# Shaping a minibinder against RspD

The surface covered by this minibinder is a mostly helical face of RspD, a type III secretion protein from Pseudomonas. It mixes aliphatic and aromatic side chains with positively charged arginines, and includes several loop residues.

Target sequence: MLHLVQASPPQRDRMLTLIGSVCQPVRDHLLEEDEYLWCQRLAKALPADSRVLNTDDPLQYLRAWVEPAVWQRLRLGFANKRVVDLERYSNLPDRHGRLDTLWRAVIWRATAITNDHAWP

Starting binder, 68 residues: SSKKAKKVIKRAEKLKKMLSGSDKAEIIFKEVERLIKEYKLSKKELKEVNKYLEDQFFEAIKEINAQN

Backbone model:
């Protein structure tokens, strides 16, 4: 949680791209090949029945993961039109509690000092 | 050198054997990050440690899936 709140806008956007690619691996050519392969590896490591539902905007995964009070702070960091459009839909269900595992993995991938793809 | 990376990995393996519970991965990752800074690992040595941590992370996910 603190890493996400403290992330720069480019780091935050990278995390959103990564979790979108894990959940919908066919859609994303914004990633380097090694990041894409990492996302595929994570998607394959999860059971098919624990998959979080697809969404048009990966920001839904963040909204669904955090407490409502935390979301009210985090939403201020995104474009108002994007947030308004996003909030017209119900929160994504997380029937098996897998979203926390996905977010922790993505945050680690994006922010670990051992990762040579970490933002400058 | 690769000796620094092996030293960090050896410490992580020791912690892995001593710990149980759901927070063990977090404790191991925190200690590895501390040692990376303390030993001032080179880019090559960081790559070696990162490979180890990635493999441990996916091993843990596979274990969770096997319980289901």
């Amino acid at each position: 949680m603190l890493h996400l709140v403290q992330a720069s806008p480019p780091q935050r956007d990278r995390m959103l791209t990564l979790i979108g690619s894990v959940c919908q691996p066919v859609r994303d050519h914004l990633l380097e090949e090694d990041e894409y392969l990492w996302c595929q590896r994570l998607a394959k490591a999860l059971p098919a029945d624990s998959r979080v539902l697809n969404t048009d905007d990966p920001l839904q995964y963040l909204r669904a993961w955090v407490e409502p009070a935390v979301w009210q702070r985090l939403r201020l960091g995104f474009a108002n039109k994007r947030v308004v459009d996003l909030e017209r839909y119900s929160n994504l269900p997380d029937r098996h509690g897998r979203l926390d595992t996905l977010w922790r993995a993505v945050i680690w991938r994006a922010t670990a000092i051992t990762n040579d793809h970490a933002w400058p | 050198s690769s000796k620094k990376a092996k030293k960090v990995i050896k410490r992580a393996e020791k912690l892995k054997k001593m710990l149980s519970g759901s927070d063990k991965a977090e404790i191991i990752f925190k200690e590895v990050e501390r040692l990376i800074k303390e030993y001032k690992l080179s880019k090559k040595e960081l790559k070696e440690v990162n490979k180890y941590l990635e493999d441990q992370f996916f091993e843990a996910i596979k274990e969770i899936n096997a319980q289901n």

All structures and binding outcomes here were predicted from modelled interfaces, and none was measured. Each design was made from the best design so far and compared with it. Residues belong to the binder unless identified as the target's.

## 1. I36V + K37R

Two neighbours in helix 2 changed conservatively: Ile36 became the smaller valine, and Lys37 became arginine. Their original contacts were unknown, because the starting binder could not be placed reliably on RspD. Predicted engagement of the target persisted essentially unchanged. The variant's placement was also uncertain, and the start was retained.

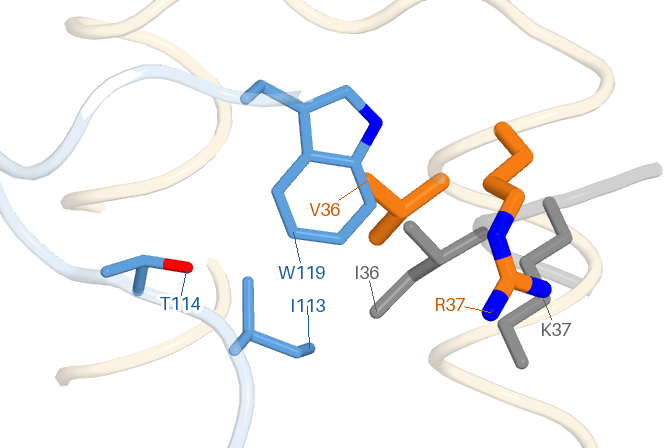
I36V + K37R with target Ile113, Thr114 and Trp119, showing old side chains in gray, new ones in orange and target residues in blue. In every panel, a dashed line is a polar contact in that particular model; a bond that most other predictions lack is treated as absent in the text.

## 2. I36M + L53F

Ile36 became a flexible methionine and Leu53, in helix 3, an aromatic phenylalanine, again with no known contacts to begin from. Our model suggested that the pair hindered recognition of the target. No dependable structure was available to explain why, and both substitutions were dropped.

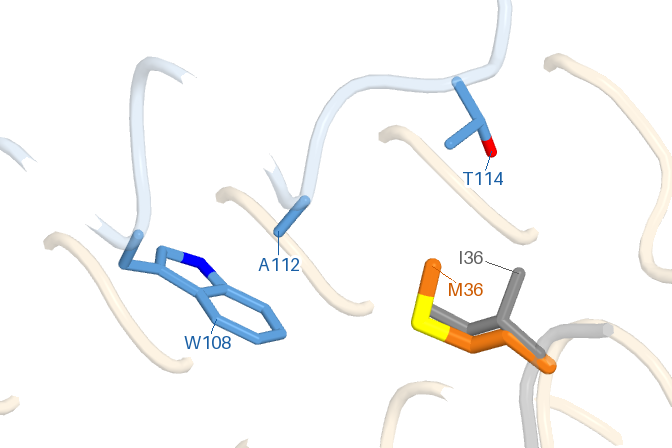
I36M with target Trp108, Ala112 and Thr114, the old binder overlaid on the new pose.

## 3. I36L + Q67K

Ile36 was exchanged for its isomer leucine, and Gln67, at the end of helix 3, for a positive lysine. Neither had an assignable partner. The substitutions left the binder's predicted hold on the target about as it was. How the proteins met remained unresolved, and the start was still the best design so far.

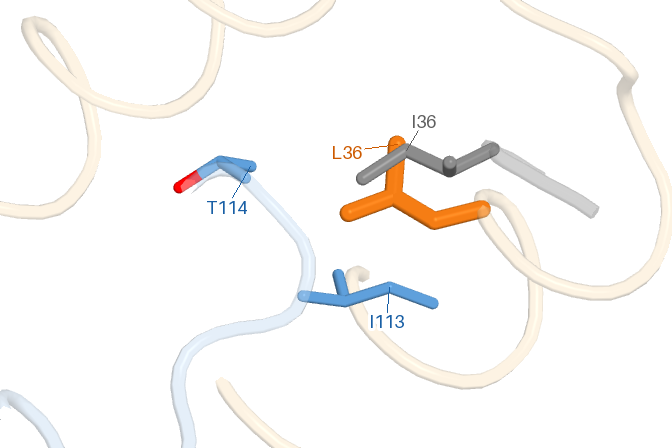
I36L with target Ile113 and Thr114.

## 4. F58V + I61L

In helix 3, Phe58 was reduced to valine and Ile61 became leucine; their earlier contacts were likewise undefined. Predicted engagement of the target intensified greatly, and both substitutions were carried forward.

The binder now took up a well-defined position. Leu61 nestled against target Ala45, Leu46, Thr101 and Leu102, while Val58 only grazed target Arg41, Leu42 and Ala45. Leucine probably suited this largely nonpolar patch, and removing the ring at 58 may have let the helix approach, but this design alone could not separate the two effects.

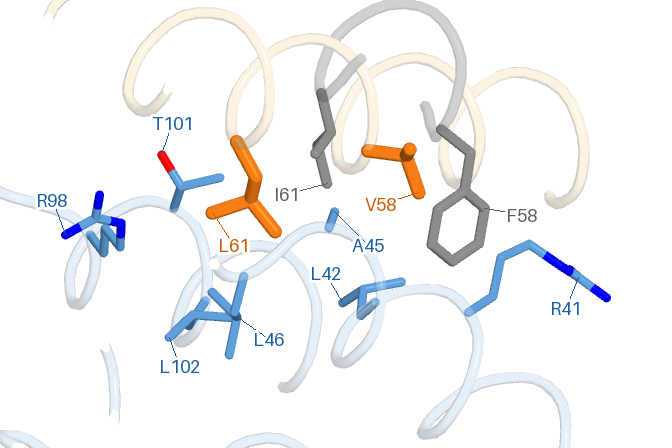
F58V + I61L with target Arg41, Leu42, Ala45, Leu46, Arg98, Thr101 and Leu102.

## 5. E26H + L61I

Glu26 in helix 2, which formed a salt bridge with target Arg104, became histidine, and Leu61 in the nonpolar patch reverted to isoleucine. Our model suggested that this combination impaired recognition, and it was set aside.

His26 lay against target Arg104 and hydrogen-bonded to it. Ile61 touched target Leu42, Ala45 and Leu102 but missed target Leu46 and Thr101. Elsewhere, Lys62 reached target Ala45, while Val32 and Ile36 left target Trp108. Either the lost charge pair or isoleucine's branching close to the backbone could have been responsible.

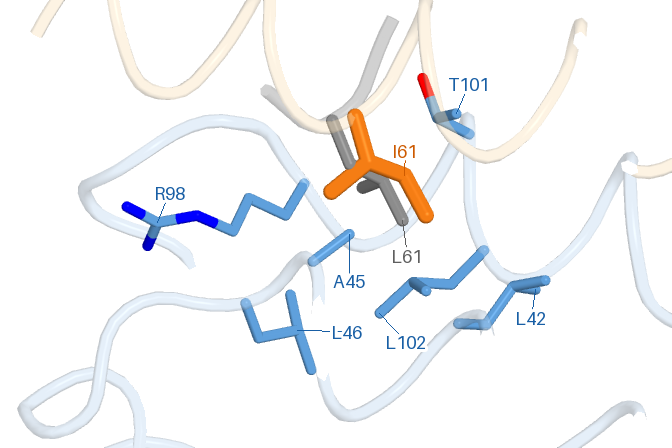
L61I with target Leu42, Ala45, Leu46, Arg98, Thr101 and Leu102.

## 6. K4F

Lys4 in helix 1, which had no lasting contact with RspD, became phenylalanine. K4F left the computed hold on the target much as it was, and was not kept. The ring found no partner either, suggesting that the position lay outside the interface. Farther off, binder Leu46 and Asn50 gained contacts with target Thr114, and Glu26 lost its salt bridge.

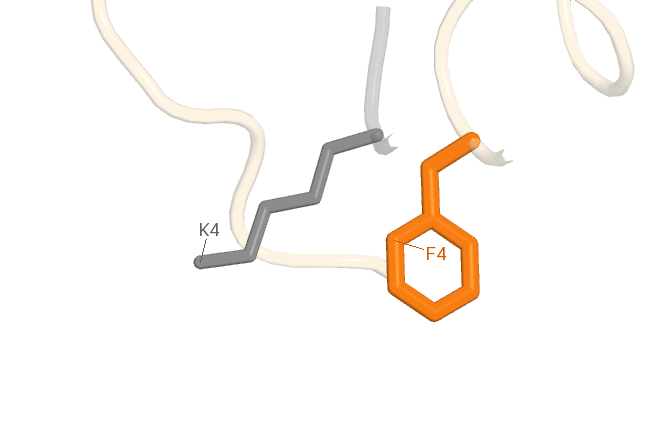
K4F, with no target residue near enough to be drawn.

## 7. L61R

Arginine replaced Leu61, which had rested on target Ala45, Leu46, Thr101 and Leu102. Predicted engagement waned sharply, so leucine stayed. The binder could no longer be placed with confidence. The likely reason was the cost of stripping water from a long, charged side chain in a mostly hydrophobic site, with target Arg98 nearby.

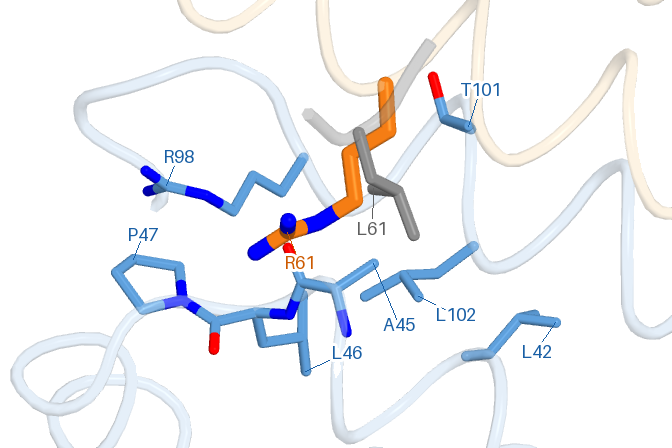
L61R overlaid on the earlier design's pose, with target Leu42, Ala45, Leu46, Pro47, Arg98, Thr101 and Leu102.

## 8. F29Y + N50D

Phe29 in helix 2, which leaned on target Arg104, became tyrosine. Asn50 in helix 3, which hydrogen-bonded to target Trp108 and touched target Ile113, became aspartate. Our model suggested that the pair had little effect on recognition, and it was not adopted.

Those contacts all survived, and Asp50 added a salt bridge to target Arg109. That bridge may have done little more than repay the cost of desolvating its charges.

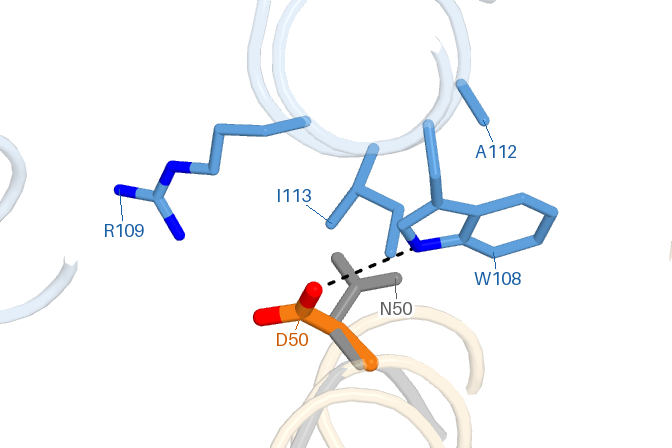
N50D with target Trp108, Arg109, Ala112 and Ile113.

## 9. I36V + L53Y

Ile36 and Leu53, both packed against target Trp108, became valine and tyrosine. The substitutions left the predicted hold looser than in the best design so far, and were discarded. Tyr53 still met the tryptophan, but Val36 had no persistent partner. Valine was perhaps too short, although the larger, more polar tyrosine may also have fitted poorly.

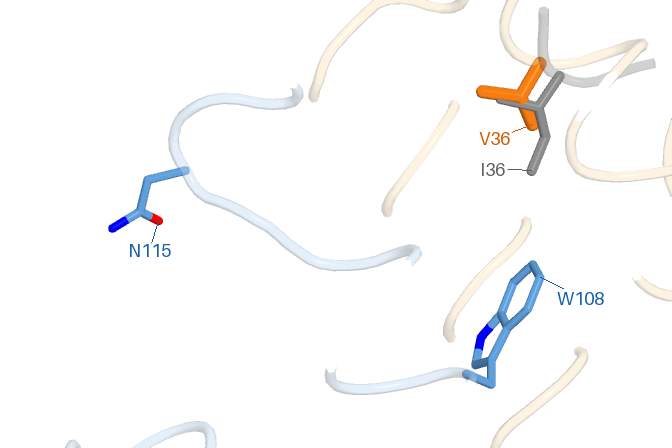
I36V with target Trp108 and Asn115.

## 10. E54Q + A60E

In helix 3, Glu54 had lain against target Trp38 and Arg41, forming a salt bridge with the latter, while Ala60 merely brushed target Thr101. They became glutamine and glutamate. Predicted engagement intensified, making this the best design so far.

Gln54 kept the packing and hydrogen-bonded to target Arg41 and the backbone of target Trp38. Glu60 packed against and hydrogen-bonded to target Thr101, and took over from Glu26 the salt bridge with target Arg104. Either might have helped: an amide can donate hydrogen bonds that a carboxylate cannot, and glutamate reaches partners beyond alanine's range.

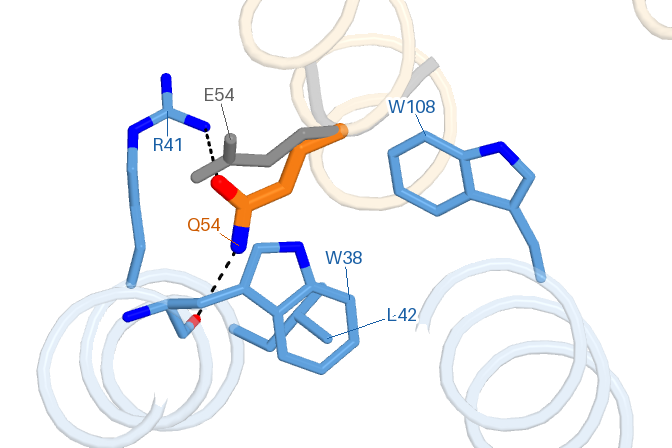
E54Q with target Trp38, Arg41, Leu42 and Trp108.

## 11. L53M

Leu53, still against target Trp108, was changed alone to methionine. Our model suggested that L53M enhanced recognition, and it was carried forward. Met53 kept the same partner, while in helix 2 Phe29 reached target Ile107 and Glu33 hydrogen-bonded to target His3. The unbranched, pliable side chain may have conformed better to the indole ring, allowing the neighbouring helix to settle.

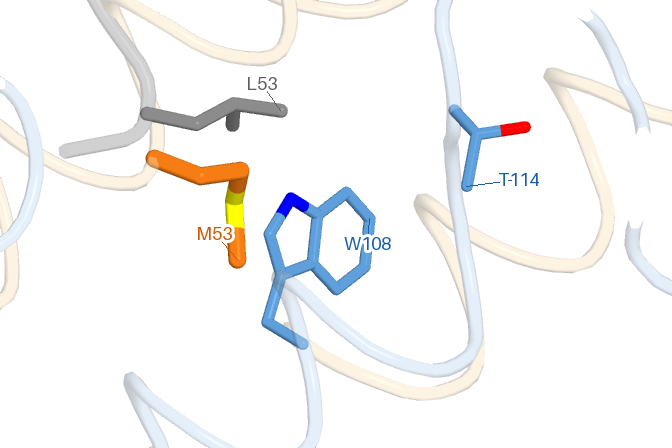
L53M with target Trp108 and Thr114.

## 12. F29L + F57M

Phe29, now touching target His3, Ile107 and Trp108, became leucine. Phe57 in helix 3, spanning target Thr101, Arg104, Ala105 and Trp108, became methionine. The pair loosened the modelled hold on the target, so both rings were retained.

Leu29 contacted target Arg104 and Trp108 but gave up its other partners, and Met57 no longer reached the tryptophan. The broad aromatic faces probably covered this surface more fully.

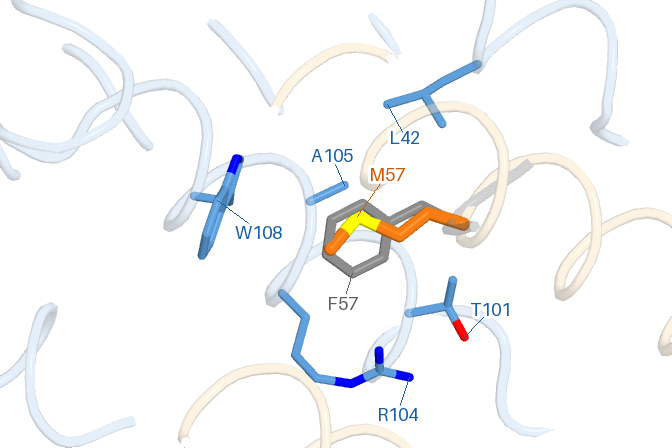
F57M with target Leu42, Thr101, Arg104, Ala105 and Trp108.

## 13. M53W + N68A

Met53, beside target Trp108, was enlarged to tryptophan. The terminal Asn68, which touched and hydrogen-bonded to target His96, was trimmed to alanine. Predicted engagement waned steeply, and neither substitution was kept.

Trp53 remained on target Trp108, which gained Val49 as a neighbour but lost Ile36. Ala68 touched target His96 without the hydrogen bond. Crowding around the target tryptophan, the missing bond, or both could explain the decline.

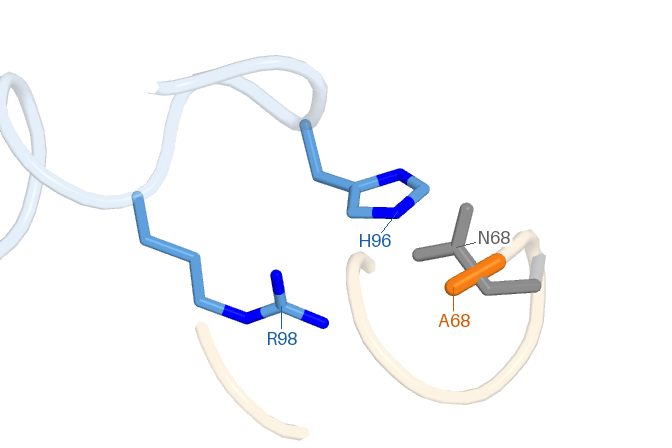
N68A with target His96 and Arg98.

## 14. F29L + F57L

Phe29 and Phe57, which shared target Trp108 among their partners, both became leucine. Our model suggested that this severely hindered recognition, and the phenylalanines again stayed.

Leu29 touched only target Trp108, and Leu57 only target Arg104 and Ala105. Because design 12 also carried F29L, the greater loss pointed to position 57. There leucine, unlike the longer methionine, apparently fell short of target Thr101.

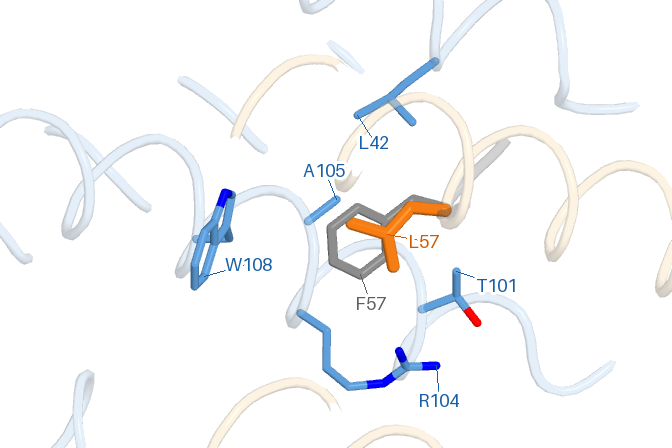
F57L with target Leu42, Thr101, Arg104, Ala105 and Trp108.

## 15. M53Q + D55E

Met53, on target Trp108, became the similarly sized but polar glutamine. Asp55 in helix 3, salt-bridged to target Arg41, was lengthened to glutamate. The predicted hold was left looser, and the pair was dropped.

Gln53 still met the tryptophan, but Glu55 scarcely reached the arginine and Phe29 lost target Ile107. Weaker hydrophobic packing or the broken salt bridge presumably outweighed any relief from Lys51 no longer lying near the like-charged target Arg41.

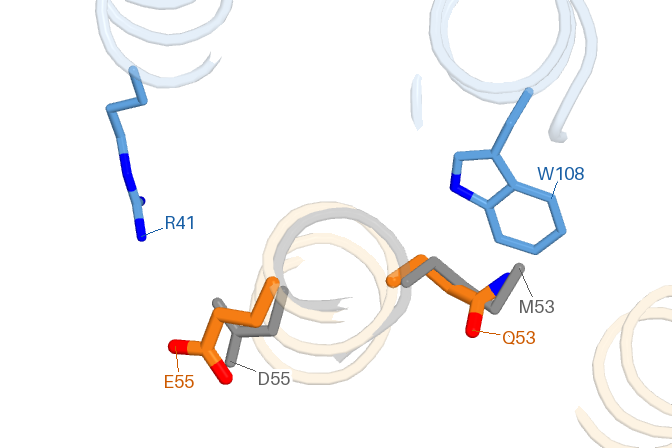
M53Q + D55E with target Arg41 and Trp108.

## 16. K30D + Q54Y

Lys30 in helix 2, which lacked a stable partner, became aspartate. Gln54, which packed and hydrogen-bonded at target Trp38 and Arg41, became tyrosine. Predicted engagement intensified, and both substitutions were kept.

Tyr54 lay against target Trp38, Arg41 and Leu42, and hydrogen-bonded to the target backbone at Trp38 and Leu42. Asp30 only skimmed target His3. The ring's wider coverage could have helped, as could the charge reversal facing an arginine-rich target, but neither was tested alone.

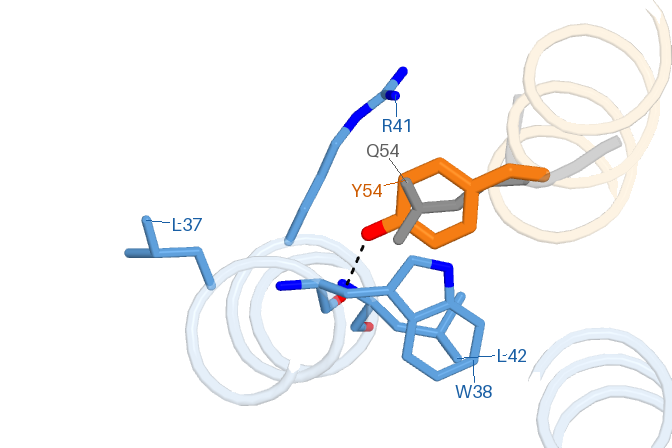
Q54Y with target Leu37, Trp38, Arg41 and Leu42.

## The resulting binder

Design 16 was the best overall, with predicted binding far better than that of the start. It differed from the start by K30D + L53M + E54Y + F58V + A60E + I61L.

Final sequence: SSKKAKKVIKRAEKLKKMLSGSDKAEIIFDEVERLIKEYKLSKKELKEVNKYMYDQFVEELKEINAQN

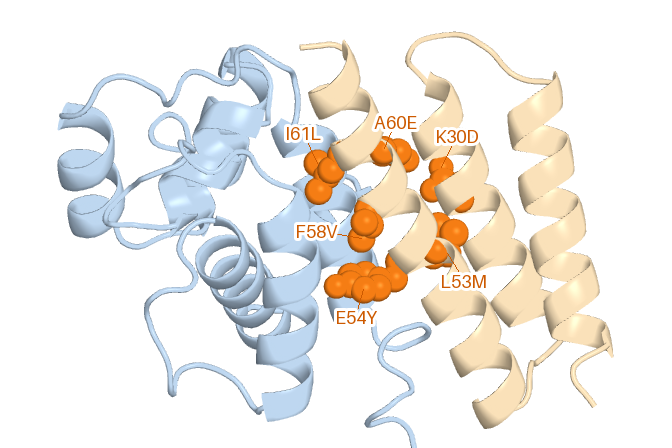
The whole final complex, with the target in pale blue, the binder in pale orange and side chains that differ from the start as orange spheres.

## What RspD asks of a binder

The predictions favored an interface carried by helix 3 and supported by helix 2. They preferred leucine at 61, in the patch around target Ala45, Leu46 and Leu102, accompanied by a small valine at 58. Around target Trp108, they favored a hydrophobic cluster of flexible Met53, aromatic Phe57 and Ile36, with an aromatic ring at 29, where tyrosine also appeared tolerable.

Beside this core, the preferred design combined packing with backbone hydrogen bonds through Tyr54. It paired acidic Asp55 and Glu60 with target Arg41 and Arg104, and offered the amides of Asn65 and Asn68 to target Arg98 and His96, although none of these was tested in isolation.

The clearest thing to avoid was arginine at 61. Combined substitutions also argued against bulky rings or a polar amide at 53, a shorter side chain at 36, and aliphatic replacements for the phenylalanines, especially leucine at 57. An added salt bridge did not by itself guarantee stronger predicted binding, and a hydrophobic ring outside the interface brought no predicted gain.